Client: The target is 4-diphosphocytidyl-2-C-methyl-D-erythritol kinase from Clostridium perfringens. The site for our 63-residue minibinder spans a helix, neighboring strands and loops.

Target sequence: MKMKAYAKINIALDAIGKREDNYHLLRMIMQTVDLYDVIDIEKSNDSNISISCNKHYVSTDERNLAYKAAVLFRDEFNIKDGVKINIKKNIPVAAGMAGGSTNAAAVLVIMNKLFNVNASLEVLKEIGLKIGADVPYCIEGGTALCEGIGEIITPLKPFENKILVVLKPNFGVSTKEVYTNLDINKIRKHVNIEGLIQAMENDDLDYVSKNMKNVLENVTLKKHTILKNIKEDMRKSGALGAMMSGSGPTVFAFFDDMLTAQRAFEFLKGKYKYSDVYITRTINSNNL

Starting binder: DRMTLIKVARVGKHKVEIYRRENDNSTVRFFFDGSDEYTEFIASPSFTNEEIVALFEEEVALR

This is the structural model for those sequences.
């Protein structure tokens, strides 16, 4: 059984508090984009969970979130059967696009169907939260306000078919390290989440592009100053606005014109030769 | 990444070639005035061949 596991971007990411267990309390706007891995799961003749991947740098053991998802799903529903999981990886690893979390989400959804468990999406999201804070969103998909540590999901009006250029530099960033170095008390300007939601409801890409904000930039851009240059180059290439996704290092920029986006792609790919550069669009993905 | 030519469209001497990559993205090449030189971009799968050809026709009209 095959499924597309879509990437996401953050249109907004704010930190508003900290729990006693040191998890950050967040307000995020998360958006699915047209970049995906393909997850293919078959029942096996043994009791083993096995992973294969087209990328040698992707772990195929318990460190892989797809493996963790299969273990937790079997434990939750008392399943003893083995599975073979093939991952056709295309989403950049450690890039702020939820590549691992979306693989875990796809495994939960596929196994729910493959074993005829018929669990609700809310049950799958509860299992998903045990794997990672972004997994519940990856099960939902589309355009959403995400609160708490990321698990409180309010679907929003779809912000689909918006053209963006995505640039992933050739290095990764640890999400844990970025959040560890975030000082909530030093955040001077918070995200106007309500204003962004209203603009998205009015399909106002220009306002969204100019007012989107990610407070994790306060950490990541200090360590990786090349990201400041990438954002400026995107703006100079005709972007309406540019921002880092999640903890980074992926930077994206919105365009209201495909020809301008195409010329920006050529410039950025020429200047940042070792980076992955894509033209993509926002989508209202139905993962089910 | 292997890629397969899946579409060719022409407007006079100008040509667009669309290749499907193994990751389902498209590599798109615009050729102008019968030249062997091209401009290139990579587009995600939701950009249909029809949308890409229409984009090419628009670019040709601006020249």

Consultant: All structures and outcomes here come from computation, with no affinity measured.

Client: What does Asn23Glu/Phe47Leu do? Binder Asn23 hydrogen-bonds to target Asn90, while loop residue Phe47 rests against target Met258, Ile279, Thr280 and Arg281.

Consultant: This mutant is expected to be a weaker binder than the start, and it cannot be placed reliably. Leucine may underfill the ring's space, though either edit could be responsible.

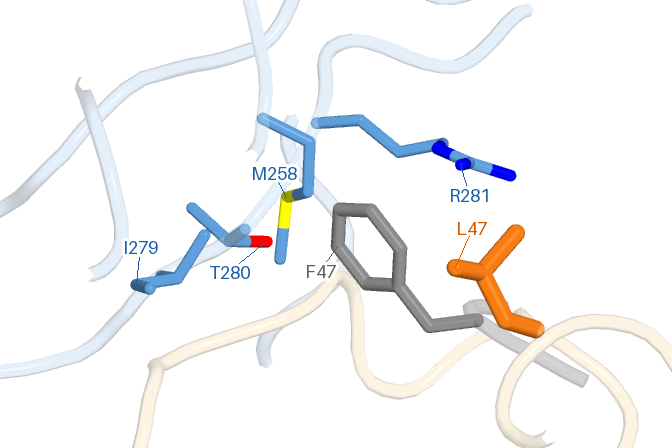
Phe47Leu is overlaid on the earlier pose near target Met258 and Ile279, with the old side chain gray, the new orange and target residues blue. In every panel, a dashed line is a polar contact in that particular model; only those that persist from model to model count as bonds in the text.

Client: And Ser44His? This loop serine hydrogen-bonds to target Asp34 and Thr280, and its backbone pairs with target Ile279.

Consultant: It comes out far behind in the prediction, with no dependable pose. The ring is probably too bulky for this snug polar spot.

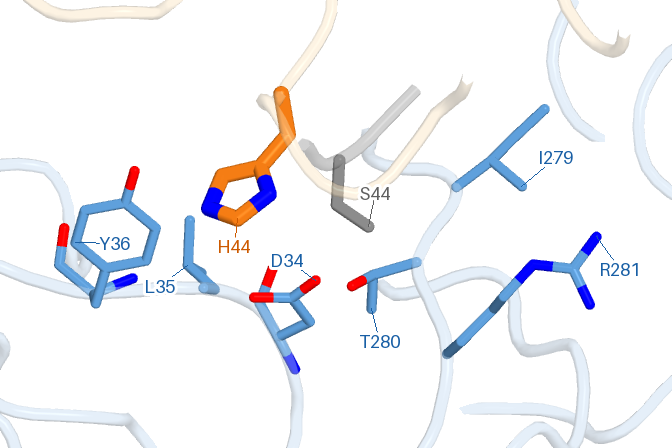
Ser44His is shown with target Asp34, Ile279 and Thr280.

Client: What about Phe41Leu/Ser46Tyr? Strand residue Phe41 touches target Met258, Gln262, Phe265 and Ile279; loop residue Ser46 hydrogen-bonds to target Asp34 and Arg281.

Consultant: The pair is computed to be strongly unfavorable. Its contacts are uncertain, but lost aromatic packing or crowding near Asp34 could explain the drop.

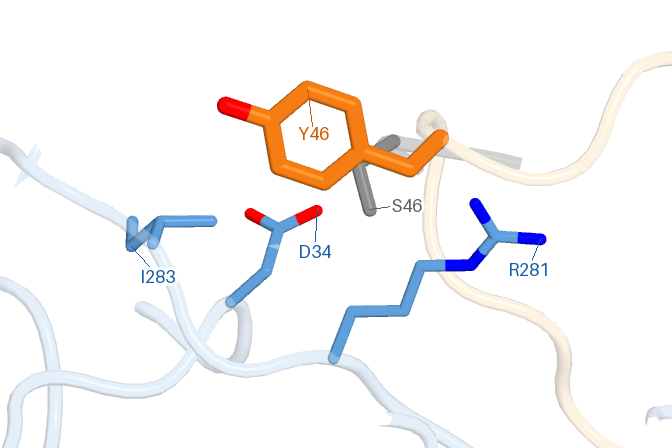
Ser46Tyr appears beside target Asp34 and Arg281.

Client: Glu22Asp/Phe47Val changes the Phe47 ring again, plus a loop residue whose backbone bonds to target Lys88.

Consultant: It comes out behind in the prediction and lacks a clear placement. Both mutants that shrink Phe47 suffer, suggesting the ring matters, although neither isolates it.

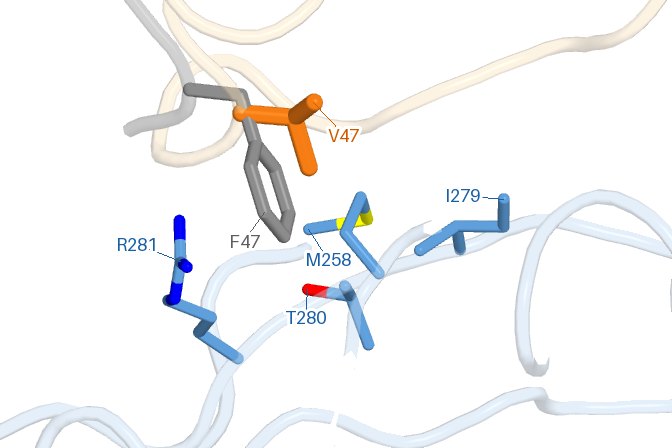
Phe47Val is drawn with target Met258, Ile279 and Arg281.

Client: How does Glu40Phe/Glu51Trp fare? Strand residue Glu40 grazes target Phe265 and Glu266; helix residue Glu51 forms a salt bridge with target Arg281.

Consultant: A much weaker binder is expected, with unresolved geometry. Tryptophan cannot keep the salt bridge, which is one plausible cause.

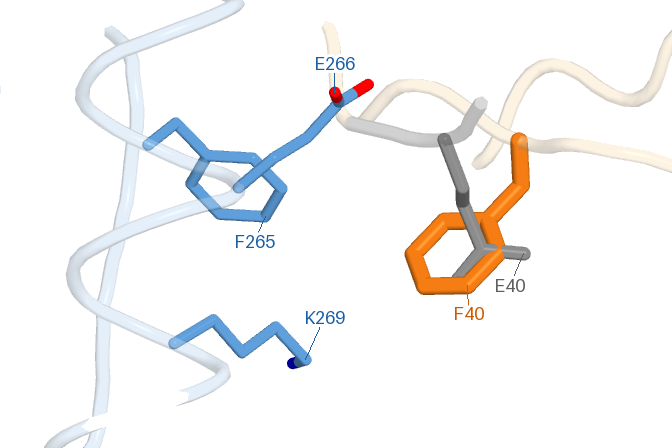
Glu40Phe is shown near target Phe265, Glu266 and Lys269.

Client: And Ile42Val/Ser46Glu? Strand residue Ile42 lies against target Phe265 and pairs its backbone with target Ile279, while Ser46 bonds to target Asp34.

Consultant: This mutant is computed to be unfavorable, and its pose is unclear. Glutamate may be repelled by Asp34, and the shorter valine may cover less of Phe265.

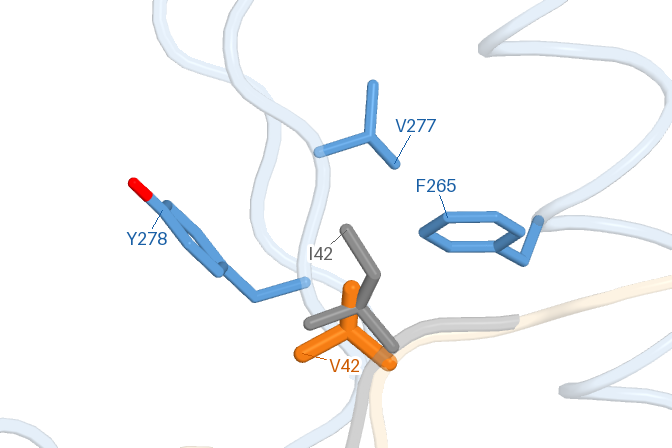
Ile42Val is overlaid on the earlier pose beside target Phe265, Val277 and Tyr278.

Client: Ser44Thr returns to the serine between target Asp34 and Thr280.

Consultant: This comes out ahead in the prediction and becomes the running best. Threonine keeps the hydrogen bonds, adds one to Asp34's backbone, and reaches target Leu35 and Tyr278. Its extra methyl likely fills spare room while the hydroxyl stays engaged.

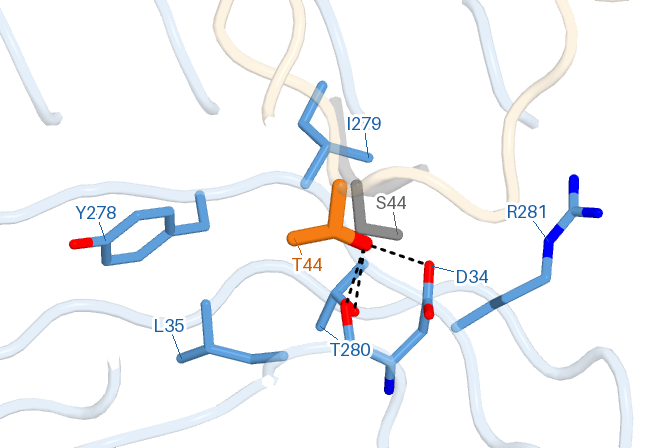
Ser44Thr sits among target Asp34, Leu35, Tyr278 and Thr280.

Client: And Asn23Thr/Leu55Tyr? Asn23 bonds to target Asn90, and helix residue Leu55 leans on target Met258 and Leu259.

Consultant: The prediction puts it far behind the running best, without a trustworthy pose. Tyrosine may crowd the target helix, but the two effects cannot be separated.

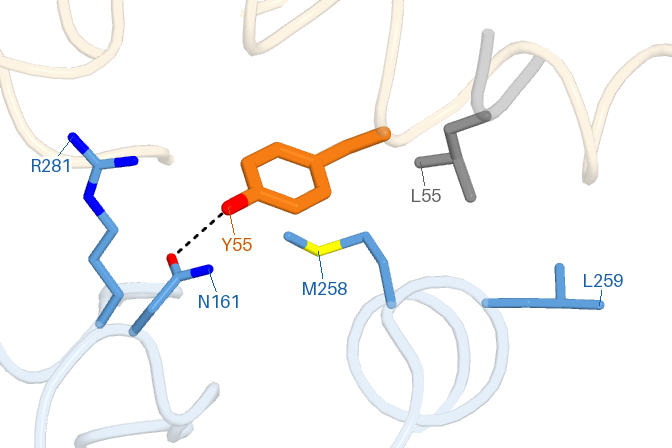
Leu55Tyr appears with target Met258 and Leu259.

Client: Asn25Lys/Phe30Met alters one binder strand. Asn25 only brushes target Leu35, Asn90 and Tyr278; Phe30 has no lasting target contact.

Consultant: This is expected to be a much stronger binder, and both edits carry forward. Lys25 lies against Tyr278, and Met30 just reaches target Gln262. Binder Glu40, Ile42 and Glu59 gain contacts with target Glu266, Tyr278 and Gln262 respectively, while binder Asn23 and Asp24 lose hydrogen bonds. Such scattered changes suggest the binder settles differently, and neither edit can take the credit from this mutant alone.

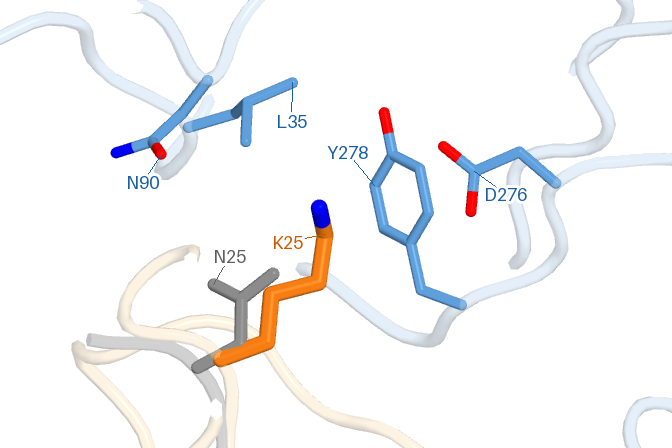
Asn25Lys is drawn with target Leu35, Asn90 and Tyr278.

Client: What happens with Thr39Arg/Ile42Trp? Strand residue Thr39 touches target Glu266, and Ile42 now meets both target Phe265 and Tyr278.

Consultant: It is computed to be highly unfavorable. Arg39 forms a salt bridge with Glu266 but sits near the like charge of target Arg263. Trp42 keeps Phe265 and the backbone pairing, yet trades Tyr278 for target Lys269, and binder Glu59 loses its bond to target Gln262. Repulsion or a poorly fitting ring may outweigh the new bridge.

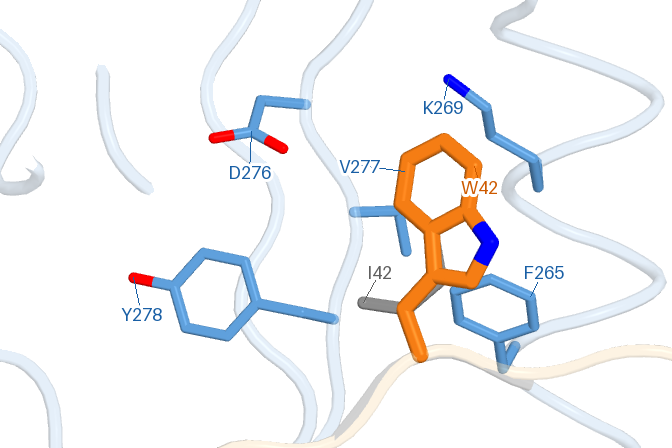
Ile42Trp is shown with target Phe265, Lys269 and Tyr278.

Client: And Glu40Ser/Thr44Lys? The backbone of Glu40 bonds to target Glu266, and Thr44 bonds to target Asp34, Ile279 and Thr280.

Consultant: Expect a far weaker binder, with no reliable placement. Although Asp34 is acidic, lysine is probably too long for a spot that seems to suit a small hydroxyl side chain. Glu40Ser may also contribute.

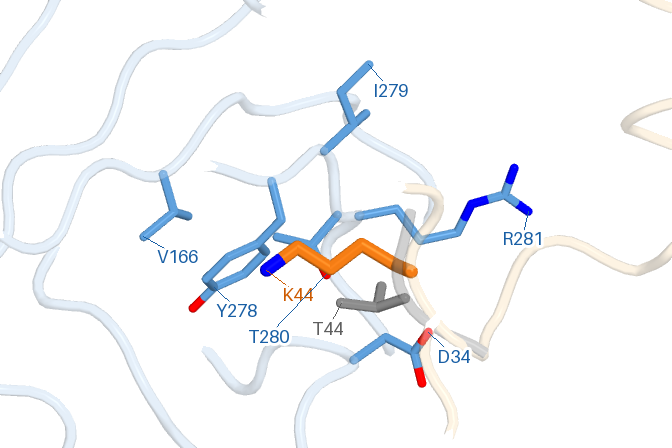
Thr44Lys is overlaid on the earlier pose among target Asp34, Tyr278 and Thr280.

Client: Glu40His/Pro45His changes that glutamate again, along with a loop proline resting on target Tyr36.

Consultant: This one comes out behind in the prediction. His40 keeps the backbone bond and adds packing against target Phe265. His45 gains a backbone bond to target Asp34 but leaves Tyr36, and binder Ser46 no longer rests on target Arg281. Losing proline's packing and rigidity may be the cost.

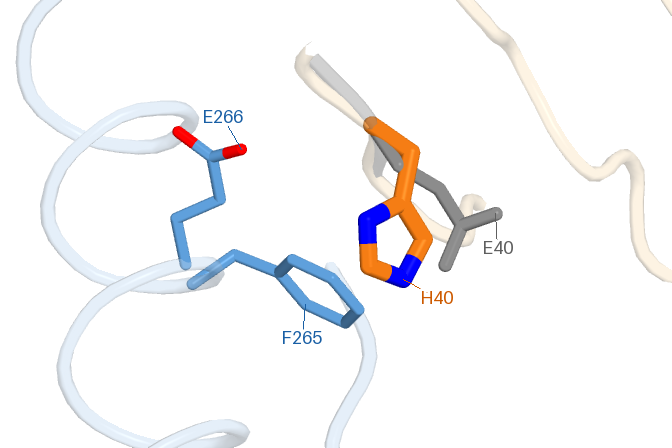
Glu40His appears beside target Phe265 and Glu266.

Client: How about Ile52Phe/Glu59Asn, in the binder helix? Ile52 makes no consistent target contact; Glu59 touches target Leu259 and bonds to target Gln262.

Consultant: The pair is computed to be favorable, and both edits join the running best. Phe52 still lacks a steady target contact, and Asn59 keeps the Gln262 bond. Binder Leu55 gains packing against Leu259 and Gln262, and binder Glu58 against Leu259, while binder Glu40 loses its bond to target Glu266. The helix may seat better, through either edit or both.

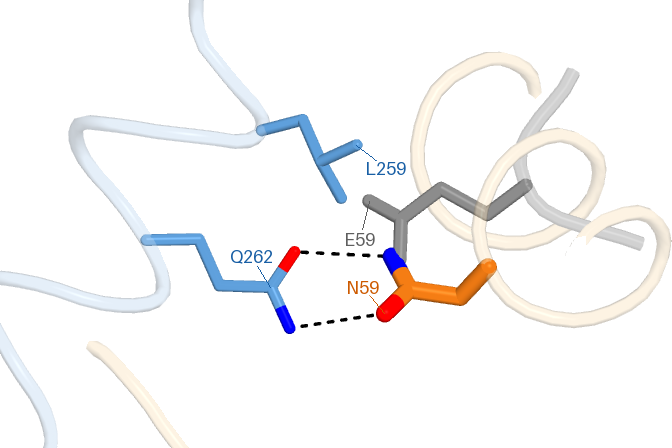
Glu59Asn is shown with target Leu259 and Gln262.

Client: And Ile42Lys/Asn59Asp? Ile42 contacts target Phe265 and Tyr278, and Asn59 bonds to target Gln262.

Consultant: It falls far behind in the prediction, and no pose is dependable. A charged lysine probably suits that aromatic patch poorly, though aspartate could also disturb the helix contact.

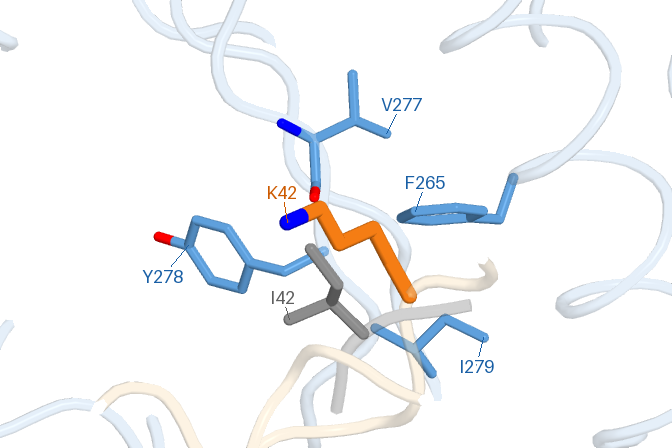
Ile42Lys is overlaid on the earlier pose near target Phe265, Tyr278 and Ile279.

Client: What of Thr39Asn/Phe41Tyr? Thr39 touches target Glu266, and Phe41 lies against target Gln262, Phe265 and Ile279.

Consultant: The prediction is about level, so neither edit is kept. Both new residues hold the same partners, suggesting that either aromatic ring can serve at position 41.

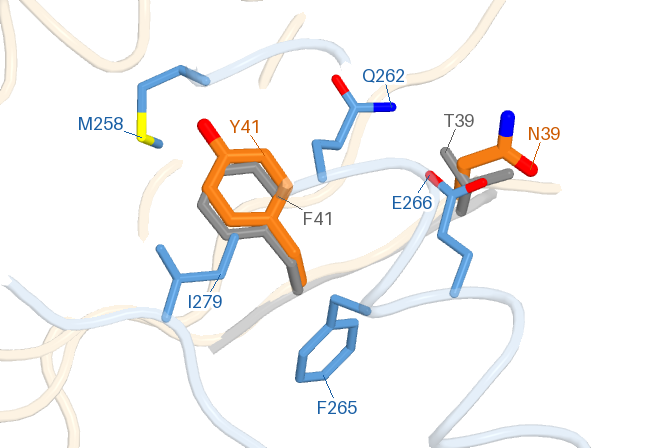
Phe41Tyr and Thr39Asn are drawn with target Gln262, Phe265, Glu266 and Ile279.

Client: And Lys25Ser, replacing the lysine that lies against target Tyr278?

Consultant: Predicted binding is essentially unchanged, and the running best keeps lysine. Ser25 has no lasting target contact, while binder Asn23 regains its touch on target Asn90. The lysine therefore seems dispensable, hinting that Met30 matters more to their shared gain.

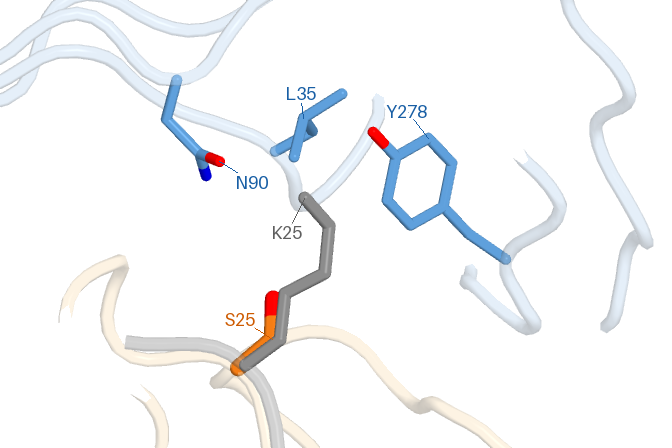
Lys25Ser appears near target Leu35, Asn90 and Tyr278.

Client: Which design is best overall?

Consultant: The one carrying Asn25Lys/Phe30Met/Ser44Thr/Ile52Phe/Glu59Asn. It is expected to be a much stronger binder than the start, with a confidently modelled interface.

Final binder: DRMTLIKVARVGKHKVEIYRRENDKSTVRMFFDGSDEYTEFIATPSFTNEEFVALFEENVALR

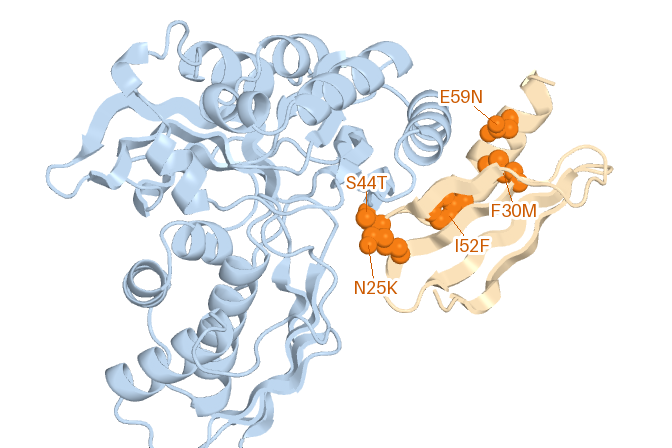
The whole final complex is shown with the target pale blue, the binder pale orange and the side chains that differ from the start as orange spheres.

Client: So what does this target want from a binder?

Consultant: The predictions favor backbone pairing from binder positions 42 and 44 to target Ile279, with small hydroxyl side chains facing target Asp34: threonine at 44 and, less certainly, serine at 46. Around these they favor aromatic rings at 41 and 47, isoleucine at 42 against target Phe265 and Tyr278, and proline at 45 on target Tyr36. The best model also has binder Glu51 paired with target Arg281, binder Leu55 against target Met258 and Leu259, and binder Met30 and Asn59 meeting target Gln262.

The clearest thing to avoid is bulk at binder position 44. On the evidence of paired edits only, the predictions also disfavor smaller side chains at 41 or 47, bulk or charge at 42 or 46, and large rings at 51 or 55.